# Reading a minibinder's interface with 1-deoxy-D-xylulose-5-phosphate synthase

Our starting design is a 67-residue minibinder that lays two helices against its target, bacterial 1-deoxy-D-xylulose-5-phosphate synthase.

The target sequence, possibly one domain of the enzyme: MAVQPELTALPWGRGELRREARGGGRRIAILAFGTLLYPALAAAEKLDATVANMRFIKPLDTELVLSLARSHEALVTVEEGCLQGGAGSAVLEALQAAGVNLPVLTLGLPDEFVEHGDPAKLLAQLGLDAAGIEQSILKRFGAKLELVRPAING

The starting binder: SEEERAELKRELEARLDELIREQYILYKKIYRAAKEGNERARAYYFRKLMEVDDEIVETFEEIKALQ

Modelled complex:
Amino acid sequence: MAVQPELTALPWGRGELRREARGGGRRIAILAFGTLLYPALAAAEKLDATVANMRFIKPLDTELVLSLARSHEALVTVEEGCLQGGAGSAVLEALQAAGVNLPVLTLGLPDEFVEHGDPAKLLAQLGLDAAGIEQSILKRFGAKLELVRPAING
Amino acid sequence: SEEERAELKRELEARLDELIREQYILYKKIYRAAKEGNERARAYYFRKLMEVDDEIVETFEEIKALQ
Repeated sequence: MAVQPELTALPWGRGELRREARGGGRRIAILAFGTLLYPALAAAEKLDATVANMRFIKPLDTELVLSLARSHEALVTVEEGCLQGGAGSAVLEALQAAGVNLPVLTLGLPDEFVEHGDPAKLLAQLGLDAAGIEQSILKRFGAKLELVRPAING
Repeated sequence: SEEERAELKRELEARLDELIREQYILYKKIYRAAKEGNERARAYYFRKLMEVDDEIVETFEEIKALQ
């Protein structure tokens, strides 16, 4: 099929690593979809987690998902919701198709949730800001994966 | 001074809020262009999204450097 050169030159369907875990133990990789890049980066700074900016659920960068799944102990998907549908299920489907098994924590809004209001304020209210993402990961994985804990006074 | 750092941090945080809003708008435009089959508009908005994503990361790193 003939394609326009400028369209085929774009990294459409490609995610990008924005942070690599520094501690040598590759515990957590956070797959950020949509507008959750910043809060994922901020949470990862405290947890020393890898962050991939996946950009879109569809098309999914399956190669990046599998690479991270094979090099980390757990995945976290964070998605805004209804713009593209369920990132968690798309990731789980890709893992299942490849025969890769590891824990996956999915964080996000219900698909129909974005009816009113400023998306940034809504995410904070629903605990999908940086602090909410960090606490959800610590609650699910903190003790088992020996994650860095926040200081009591800051 | 601490006052200058605090003021700059507030400015960077306001900038980040603007970038996040711009990012959301671009996602909506990309989705609409894709549904309409307008590949030129989709590619244009996607290129703009990559620029905004880069600036989000840069702005976050500047905020970290002030802490």

The binder's first helix runs past the target's Tyr38, Thr35 and Phe56. Its second reaches from the target loop bearing Pro11 and Trp12, across Arg55 and Arg18, to Glu45 on a target helix. Every structure and outcome here is computed, and none is confirmed by experiment.

Each variant is built on the template, meaning the best design so far.

## 1. M50R

Met50, on the binder's second helix, rests against the target's Pro11. Does M50R improve predicted binding?

Result: No, it is a large regression. No reliable pose emerges. A charged side chain probably suits proline's nonpolar ring poorly.

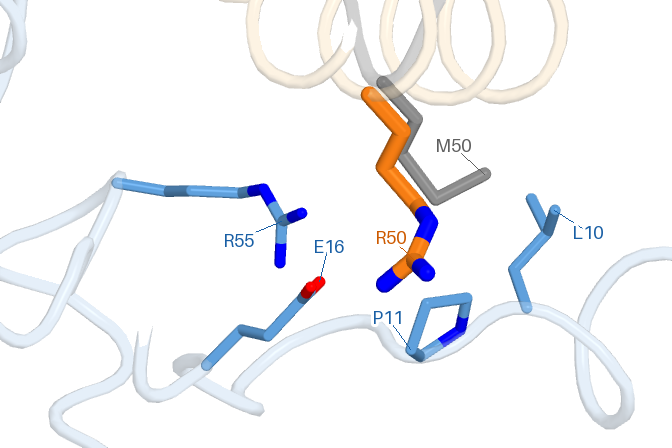
M50R overlaid on the template's pose, with the old side chain gray, the new one orange, and target Leu10, Pro11, Glu16 and Arg55 blue. Only one of the repeated predictions is pictured each time, with dashes for its possible hydrogen bonds; the text goes by what most predictions agree on, which may be fewer bonds.

## 2. Y24K and V57W

The binder's Tyr24, on helix one, touches target Thr35 and Pro119; its Val57, on helix two, touches target Arg18. With Y24K and V57W, should we expect tighter or looser binding?

Result: Much looser, by prediction, and the binder cannot be placed with confidence. Lost aromatic packing or tryptophan's bulk could be responsible; we cannot separate them.

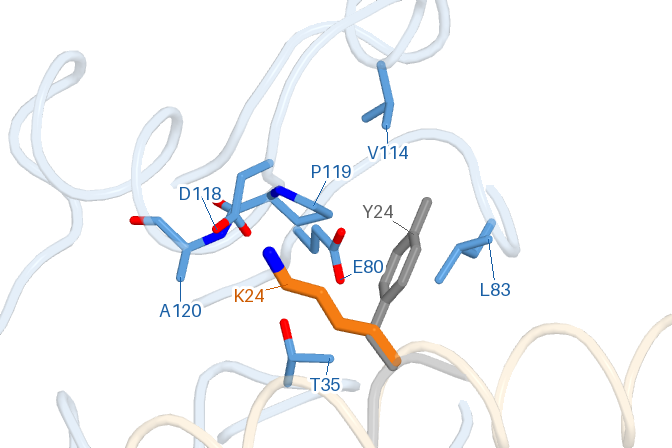
Y24K overlaid on the template's pose, near target Thr35, Leu83 and Pro119.

## 3. I30V

Ile30, on the binder's first helix, lies against target Trp12 and Phe56. Is predicted binding gained or reduced with I30V?

Result: Gained, and this variant becomes the template. Valine keeps both aromatic partners, while binder Tyr27 loses its hydrogen bond to the backbone of target Arg55. The smaller side chain may fit more easily, but the contacts do not explain the gain.

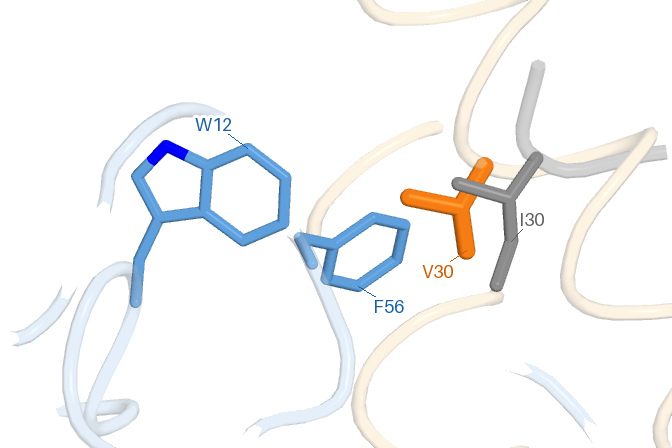
I30V beside target Trp12 and Phe56.

## 4. E11Q and Y27H

On the binder's first helix, Glu11 has no steady partner. Tyr27 hydrogen-bonds to the backbone of target Gly34 and nestles among target Thr35, Arg55, Phe56 and Leu83. Would a variant with E11Q and Y27H be expected to outcompete the template?

Result: No, it is predicted to lose badly, with no dependable pose. Suspicion falls on the smaller, more polar histidine, though this pair does not isolate it.

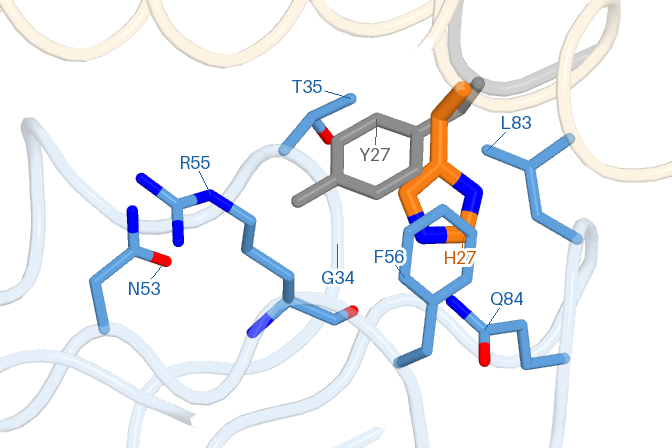
Y27H overlaid on the template's pose, among target Gly34, Thr35, Arg55 and Phe56.

## 5. L16H

Leu16, on the binder's first helix, leans on target Tyr38. How does L16H alter the modelled interaction?

Result: It is greatly diminished, and no convincing placement remains. Leucine probably offers the tyrosine a nonpolar shape that a flat, polar ring cannot match.

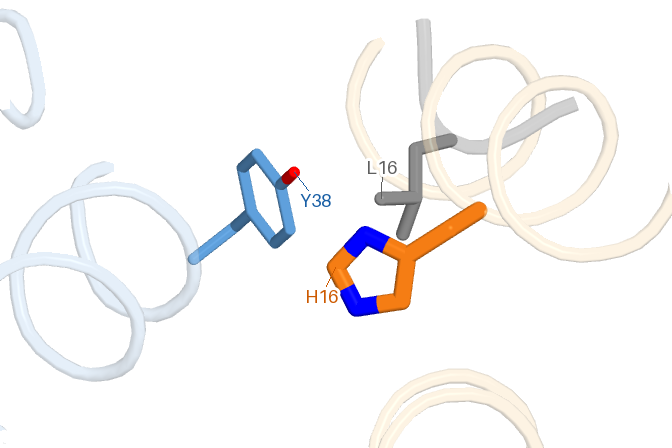
L16H beside target Tyr38.

## 6. F46M

Phe46, on the binder's second helix, touches target Leu10, Pro11, Trp12, Arg55 and Phe56. Does F46M improve predicted binding?

Result: No, it is a regression. Methionine retains only target Trp12 and Phe56, and binder Met50 loses target Pro11. The broad ring seems to fill the space between these loops better than a slender chain.

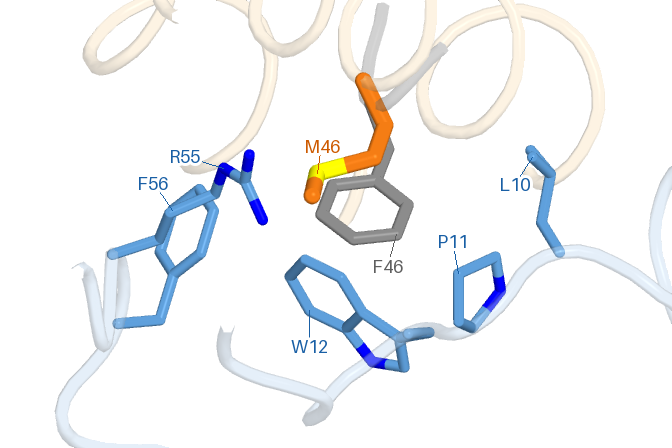
F46M among target Leu10, Pro11, Trp12, Arg55 and Phe56.

## 7. M50E

Consider binder Met50 again, lying against target Pro11. Is the M50E variant predicted to bind more tightly or more loosely than the template?

Result: Far more loosely, with no trustworthy pose in the prediction. Both charges have now fared badly here, suggesting a need for nonpolar character.

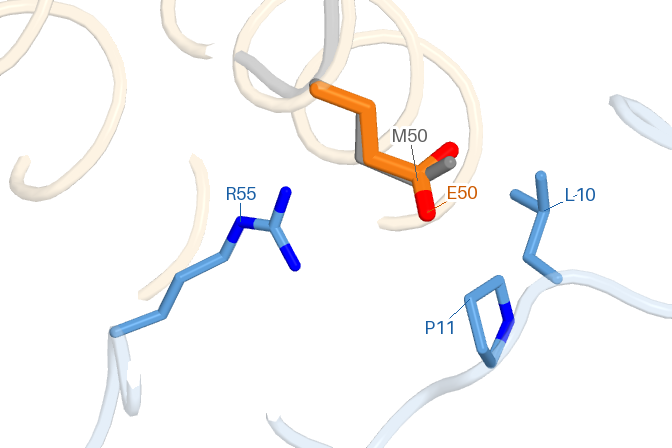
M50E overlaid on the template's pose, near target Leu10, Pro11 and Arg55.

## 8. L16F

L16F puts phenylalanine where binder Leu16 meets target Tyr38. Is computed binding gained or reduced?

Result: Sharply reduced, and the binder's placement is uncertain. Being hydrophobic is apparently not enough. Both rings tried here do poorly, so leucine's size and branching probably matter.

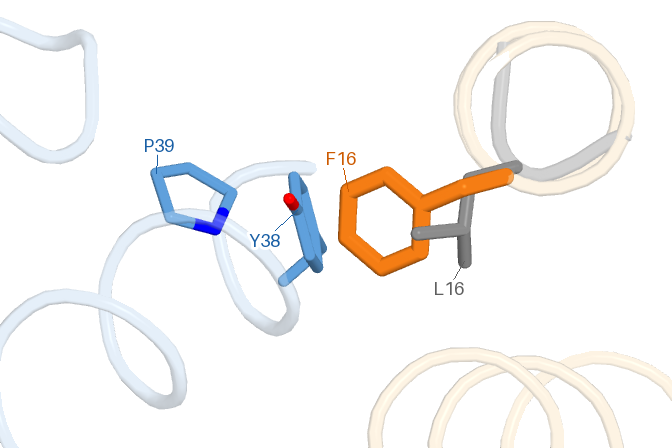
L16F overlaid on the template's pose, beside target Tyr38 and Pro39.

## 9. L49I and E61Y

On the binder's second helix, Leu49 contacts target Phe56, while Glu61 has no lasting contact. Would a variant with L49I and E61Y be expected to outcompete the template?

Result: Yes, plausibly it would, and both replacements join I30V in the template. Ile49 only grazes target Arg55 and Phe56, while Tyr61 lies against target Glu45 and hydrogen-bonds to it.

Elsewhere, binder Arg21 gains a salt bridge to target Asp118, and binder Tyr24 and Tyr31 pick up packing with target Pro119 and Phe56, respectively. The binder gives up Tyr27's hydrogen bond to target Gly34, Val30's contact with target Trp12, and Lys64's salt bridge to target Glu45. Trading an acid for a hydrogen-bond donor near that glutamate may help, but neither replacement can claim the credit alone.

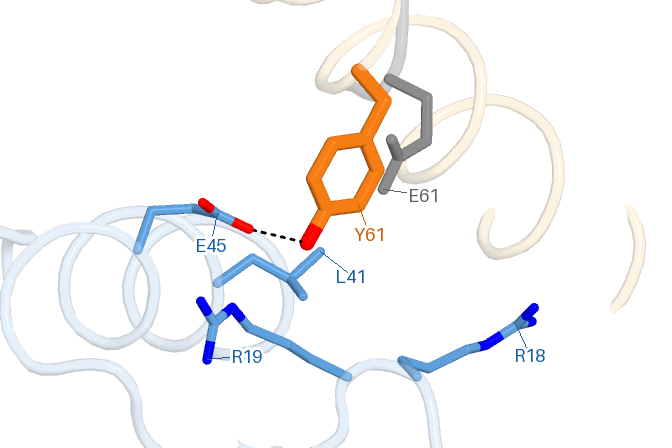
E61Y near target Arg18, Arg19, Leu41 and Glu45.

## 10. M50L

Binder Met50 still sits on target Pro11. How does M50L alter the modelled interaction?

Result: Its predicted strength is essentially unaltered, so the template keeps methionine. Leucine touches target Pro11 and Arg55, while binder Arg21 loses its salt bridge to target Asp118. Tolerance of leucine supports the idea that this position wants a nonpolar side chain.

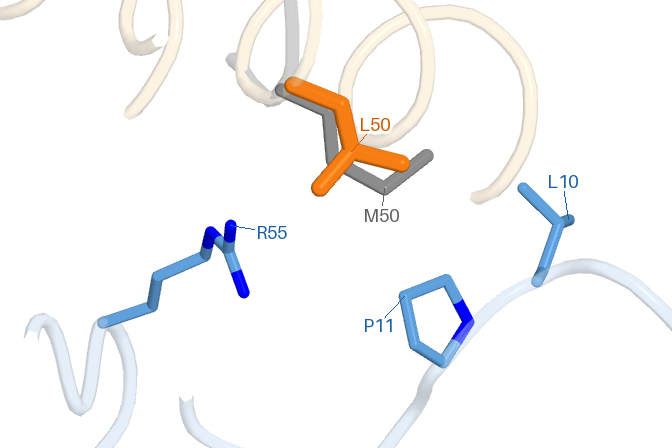
M50L beside target Leu10, Pro11 and Arg55.

## 11. Y24M and I49L

Binder Tyr24 touches target Thr35, Leu83 and Pro119, and binder Ile49 brushes target Arg55 and Phe56. Do Y24M and I49L improve predicted binding?

Result: No, they are a regression. The binder adopts a different pose, with Met24 on target Leu92, Glu93 and Gln96, and Leu49 just reaching target Thr106 and Leu109. Earlier templates hold the original site with Leu49, so losing tyrosine is the likelier cause, though it is not isolated.

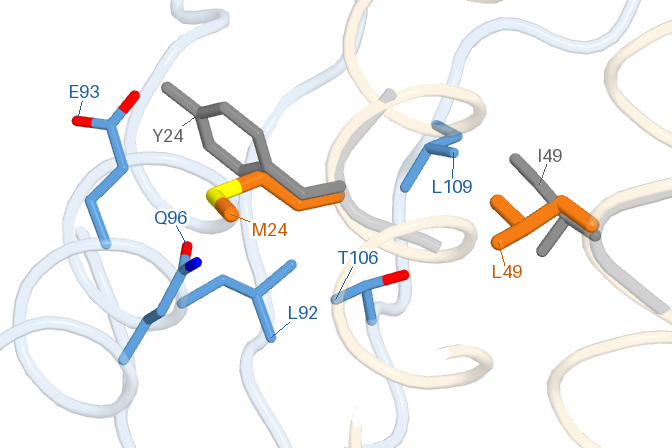
Y24M and I49L, with the template overlaid on the variant's pose, near target Leu92, Glu93, Gln96, Thr106 and Leu109.

## 12. D17V and Y27H

On the binder's first helix, Asp17 lacks a steady partner, while Tyr27 lies against target Gly34, Arg55 and Phe56. Should D17V with Y27H give tighter or looser binding?

Result: Much looser, by prediction, and in another pose. His27 meets target Ser89, Leu92 and Thr106, and Val17 skims target Asn101. Y27H is now common to two poor variants, which strengthens our suspicion without settling it.

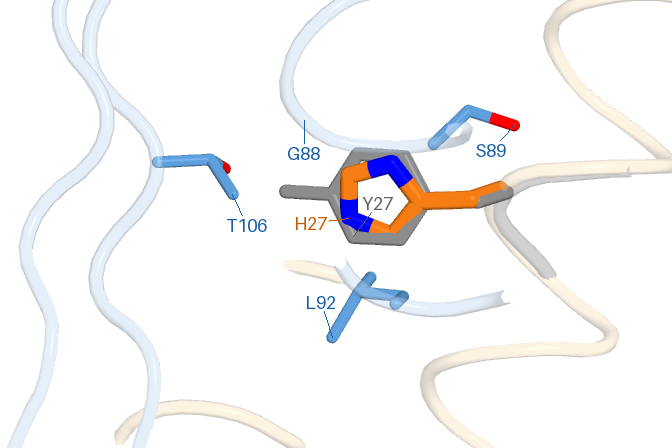
Y27H, with the template overlaid on the variant's pose, near target Gly88, Ser89, Leu92 and Thr106.

## 13. D53E and D54A

On the binder's second helix, Asp53 touches target Leu37, hydrogen-bonds to target Asn53 and forms a salt bridge with target Arg55. Binder Asp54 pairs with target Arg18, close to the like charge of target Glu16. Is predicted binding gained or reduced with D53E and D54A?

Result: Greatly reduced, with no reliable pose. Glutamate's extra length may misalign the polar contacts, and alanine cannot form a salt bridge. Either or both could account for the loss.

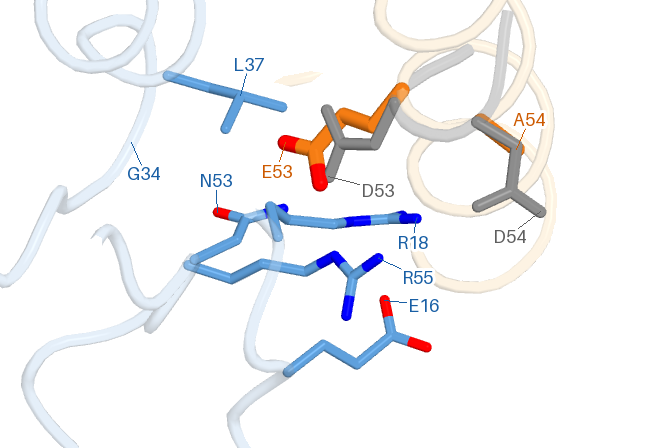
D53E and D54A overlaid on the template's pose, near target Glu16, Arg18, Leu37, Asn53 and Arg55.

## 14. V30R and V57M

Binder Val30 touches target Phe56, and binder Val57 touches target Arg18 and Leu41. Would a variant with V30R and V57M be expected to outcompete the template?

Result: No, it is predicted to lose by a wide margin, and its pose is unresolved. Both replacements lengthen compact side chains, and one adds charge. Crowding is plausible, but we cannot say at which position.

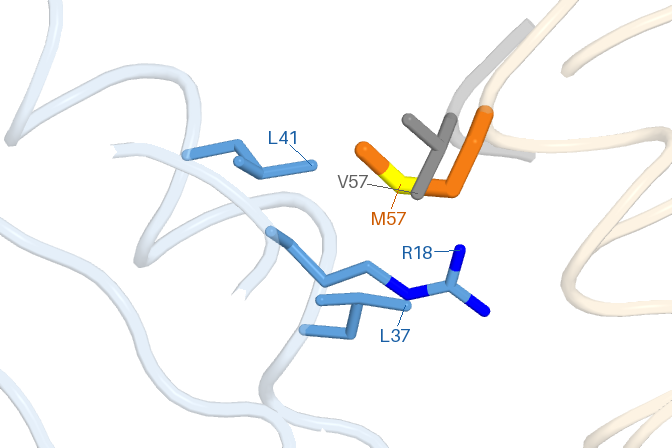
V57M overlaid on the template's pose, near target Arg18, Leu37 and Leu41.

## 15. K28R and F46Y

Lys28, on the binder's first helix, touches target Leu83; binder Phe46 sits among target Leu10, Pro11, Trp12 and Phe56. How do K28R and F46Y alter the modelled interaction?

Result: It is severely diminished, and the pose shifts. Arg28 has no steady partner, and Tyr46 lands on target Leu83. Binder Arg21 and Arg47 lose target Asp118 and Glu6, respectively. The added hydroxyl may suit phenylalanine's nonpolar niche poorly, although K28R could also contribute.

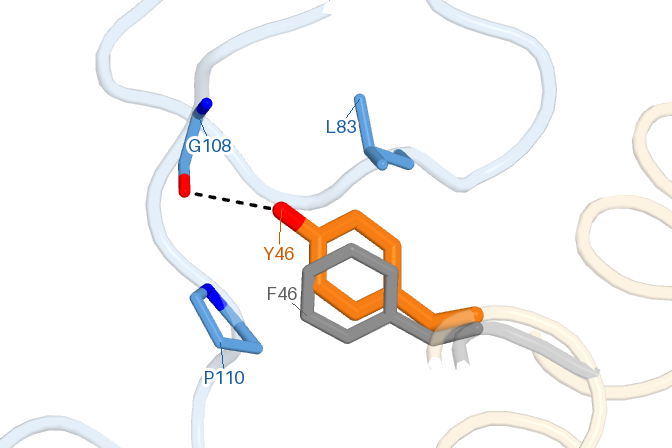
F46Y, with the template overlaid on the variant's pose, near target Leu83, Gly108 and Pro110.

## 16. K48R

Lys48, on the binder's second helix, makes no sustained contact with the target. Does K48R improve predicted binding?

Result: No, it comes out neither better nor worse, and the template stands. Arginine finds no partner either, so keeping the charge away from the interface presumably changes little.

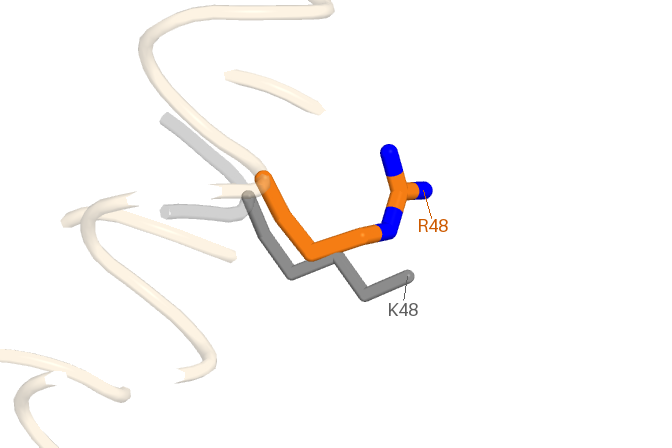
K48R, with no target residue near enough to draw.

## 17. R42H and R47H

On the binder's second helix, Arg42 rests on target Trp12, and Arg47 on target Glu6 and Leu10. With R42H and R47H, should we expect tighter or looser binding?

Result: Neither; predicted affinity roughly matches the template, which stays. His42 keeps the contact with target Trp12, while His47 has no steady partner. Neither arginine appears essential.

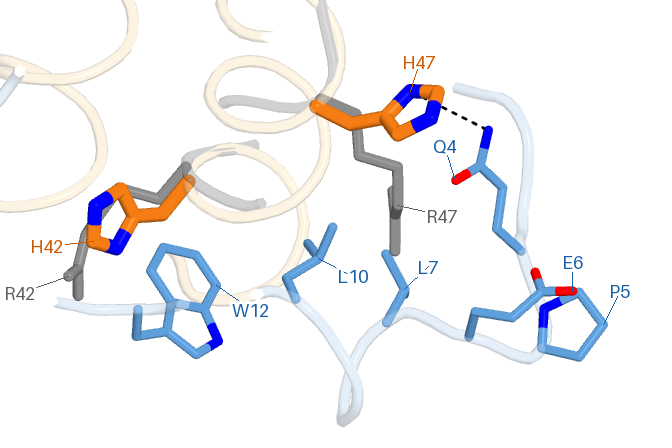
R42H and R47H near target Glu6, Leu10 and Trp12.

## 18. Y27H

Binder Tyr27 lies against target Gly34, Arg55 and Phe56. Would a variant with Y27H alone be expected to outcompete the template?

Result: No, it is predicted to lose heavily. The pose shifts, bringing His27 to target Ser89, Leu92 and Thr106. Binder Tyr31 loses its packing with target Phe56 and Leu83 and its hydrogen bond to target Gln84. Here Y27H suffices for a large loss. Since the template's Tyr27 no longer hydrogen-bonds to the target, its value probably lies in its larger, less polar ring.

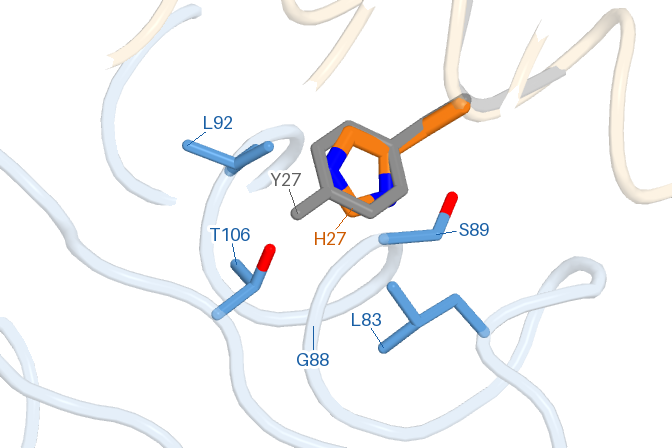
Y27H, with the template overlaid on the variant's pose, near target Leu83, Ser89, Leu92 and Thr106.

## What does this target want from a binder?

The best design is variant 9, carrying I30V, L49I and E61Y. It is predicted to bind far better than the starting design, with a confidently modelled interface.

Its sequence: SEEERAELKRELEARLDELIREQYILYKKVYRAAKEGNERARAYYFRKIMEVDDEIVETFYEIKALQ

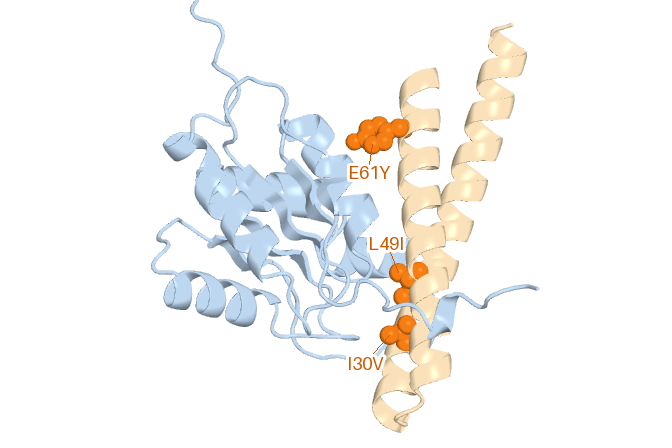
The whole final complex, with the target pale blue, the binder pale orange, and the I30V, L49I and E61Y side chains as orange spheres.

The predictions favor an aromatic core on the binder: Tyr27 against target Gly34, Arg55 and Phe56, and Phe46 against target Leu10, Pro11, Trp12 and Phe56. Around it, they favor binder Leu16 on target Tyr38, a small valine at binder position 30, and methionine or leucine at binder position 50 beside target Pro11. Single replacements support each of these choices.

Less directly, paired replacements favor keeping binder Tyr24, a compact Val57, and the acids Asp53 and Asp54 facing target Arg55 and Arg18. They also favor binder Ile49 together with Tyr61, which reaches target Glu45. Binder positions 42, 47 and 48 tolerate the replacements tried.

What should we avoid on the binder? The predictions argue against charge at position 50, rings at 16, histidine at 27 and methionine at 46. Even a swap that stays hydrophobic can weaken modelled binding, so shape deserves as much attention as polarity.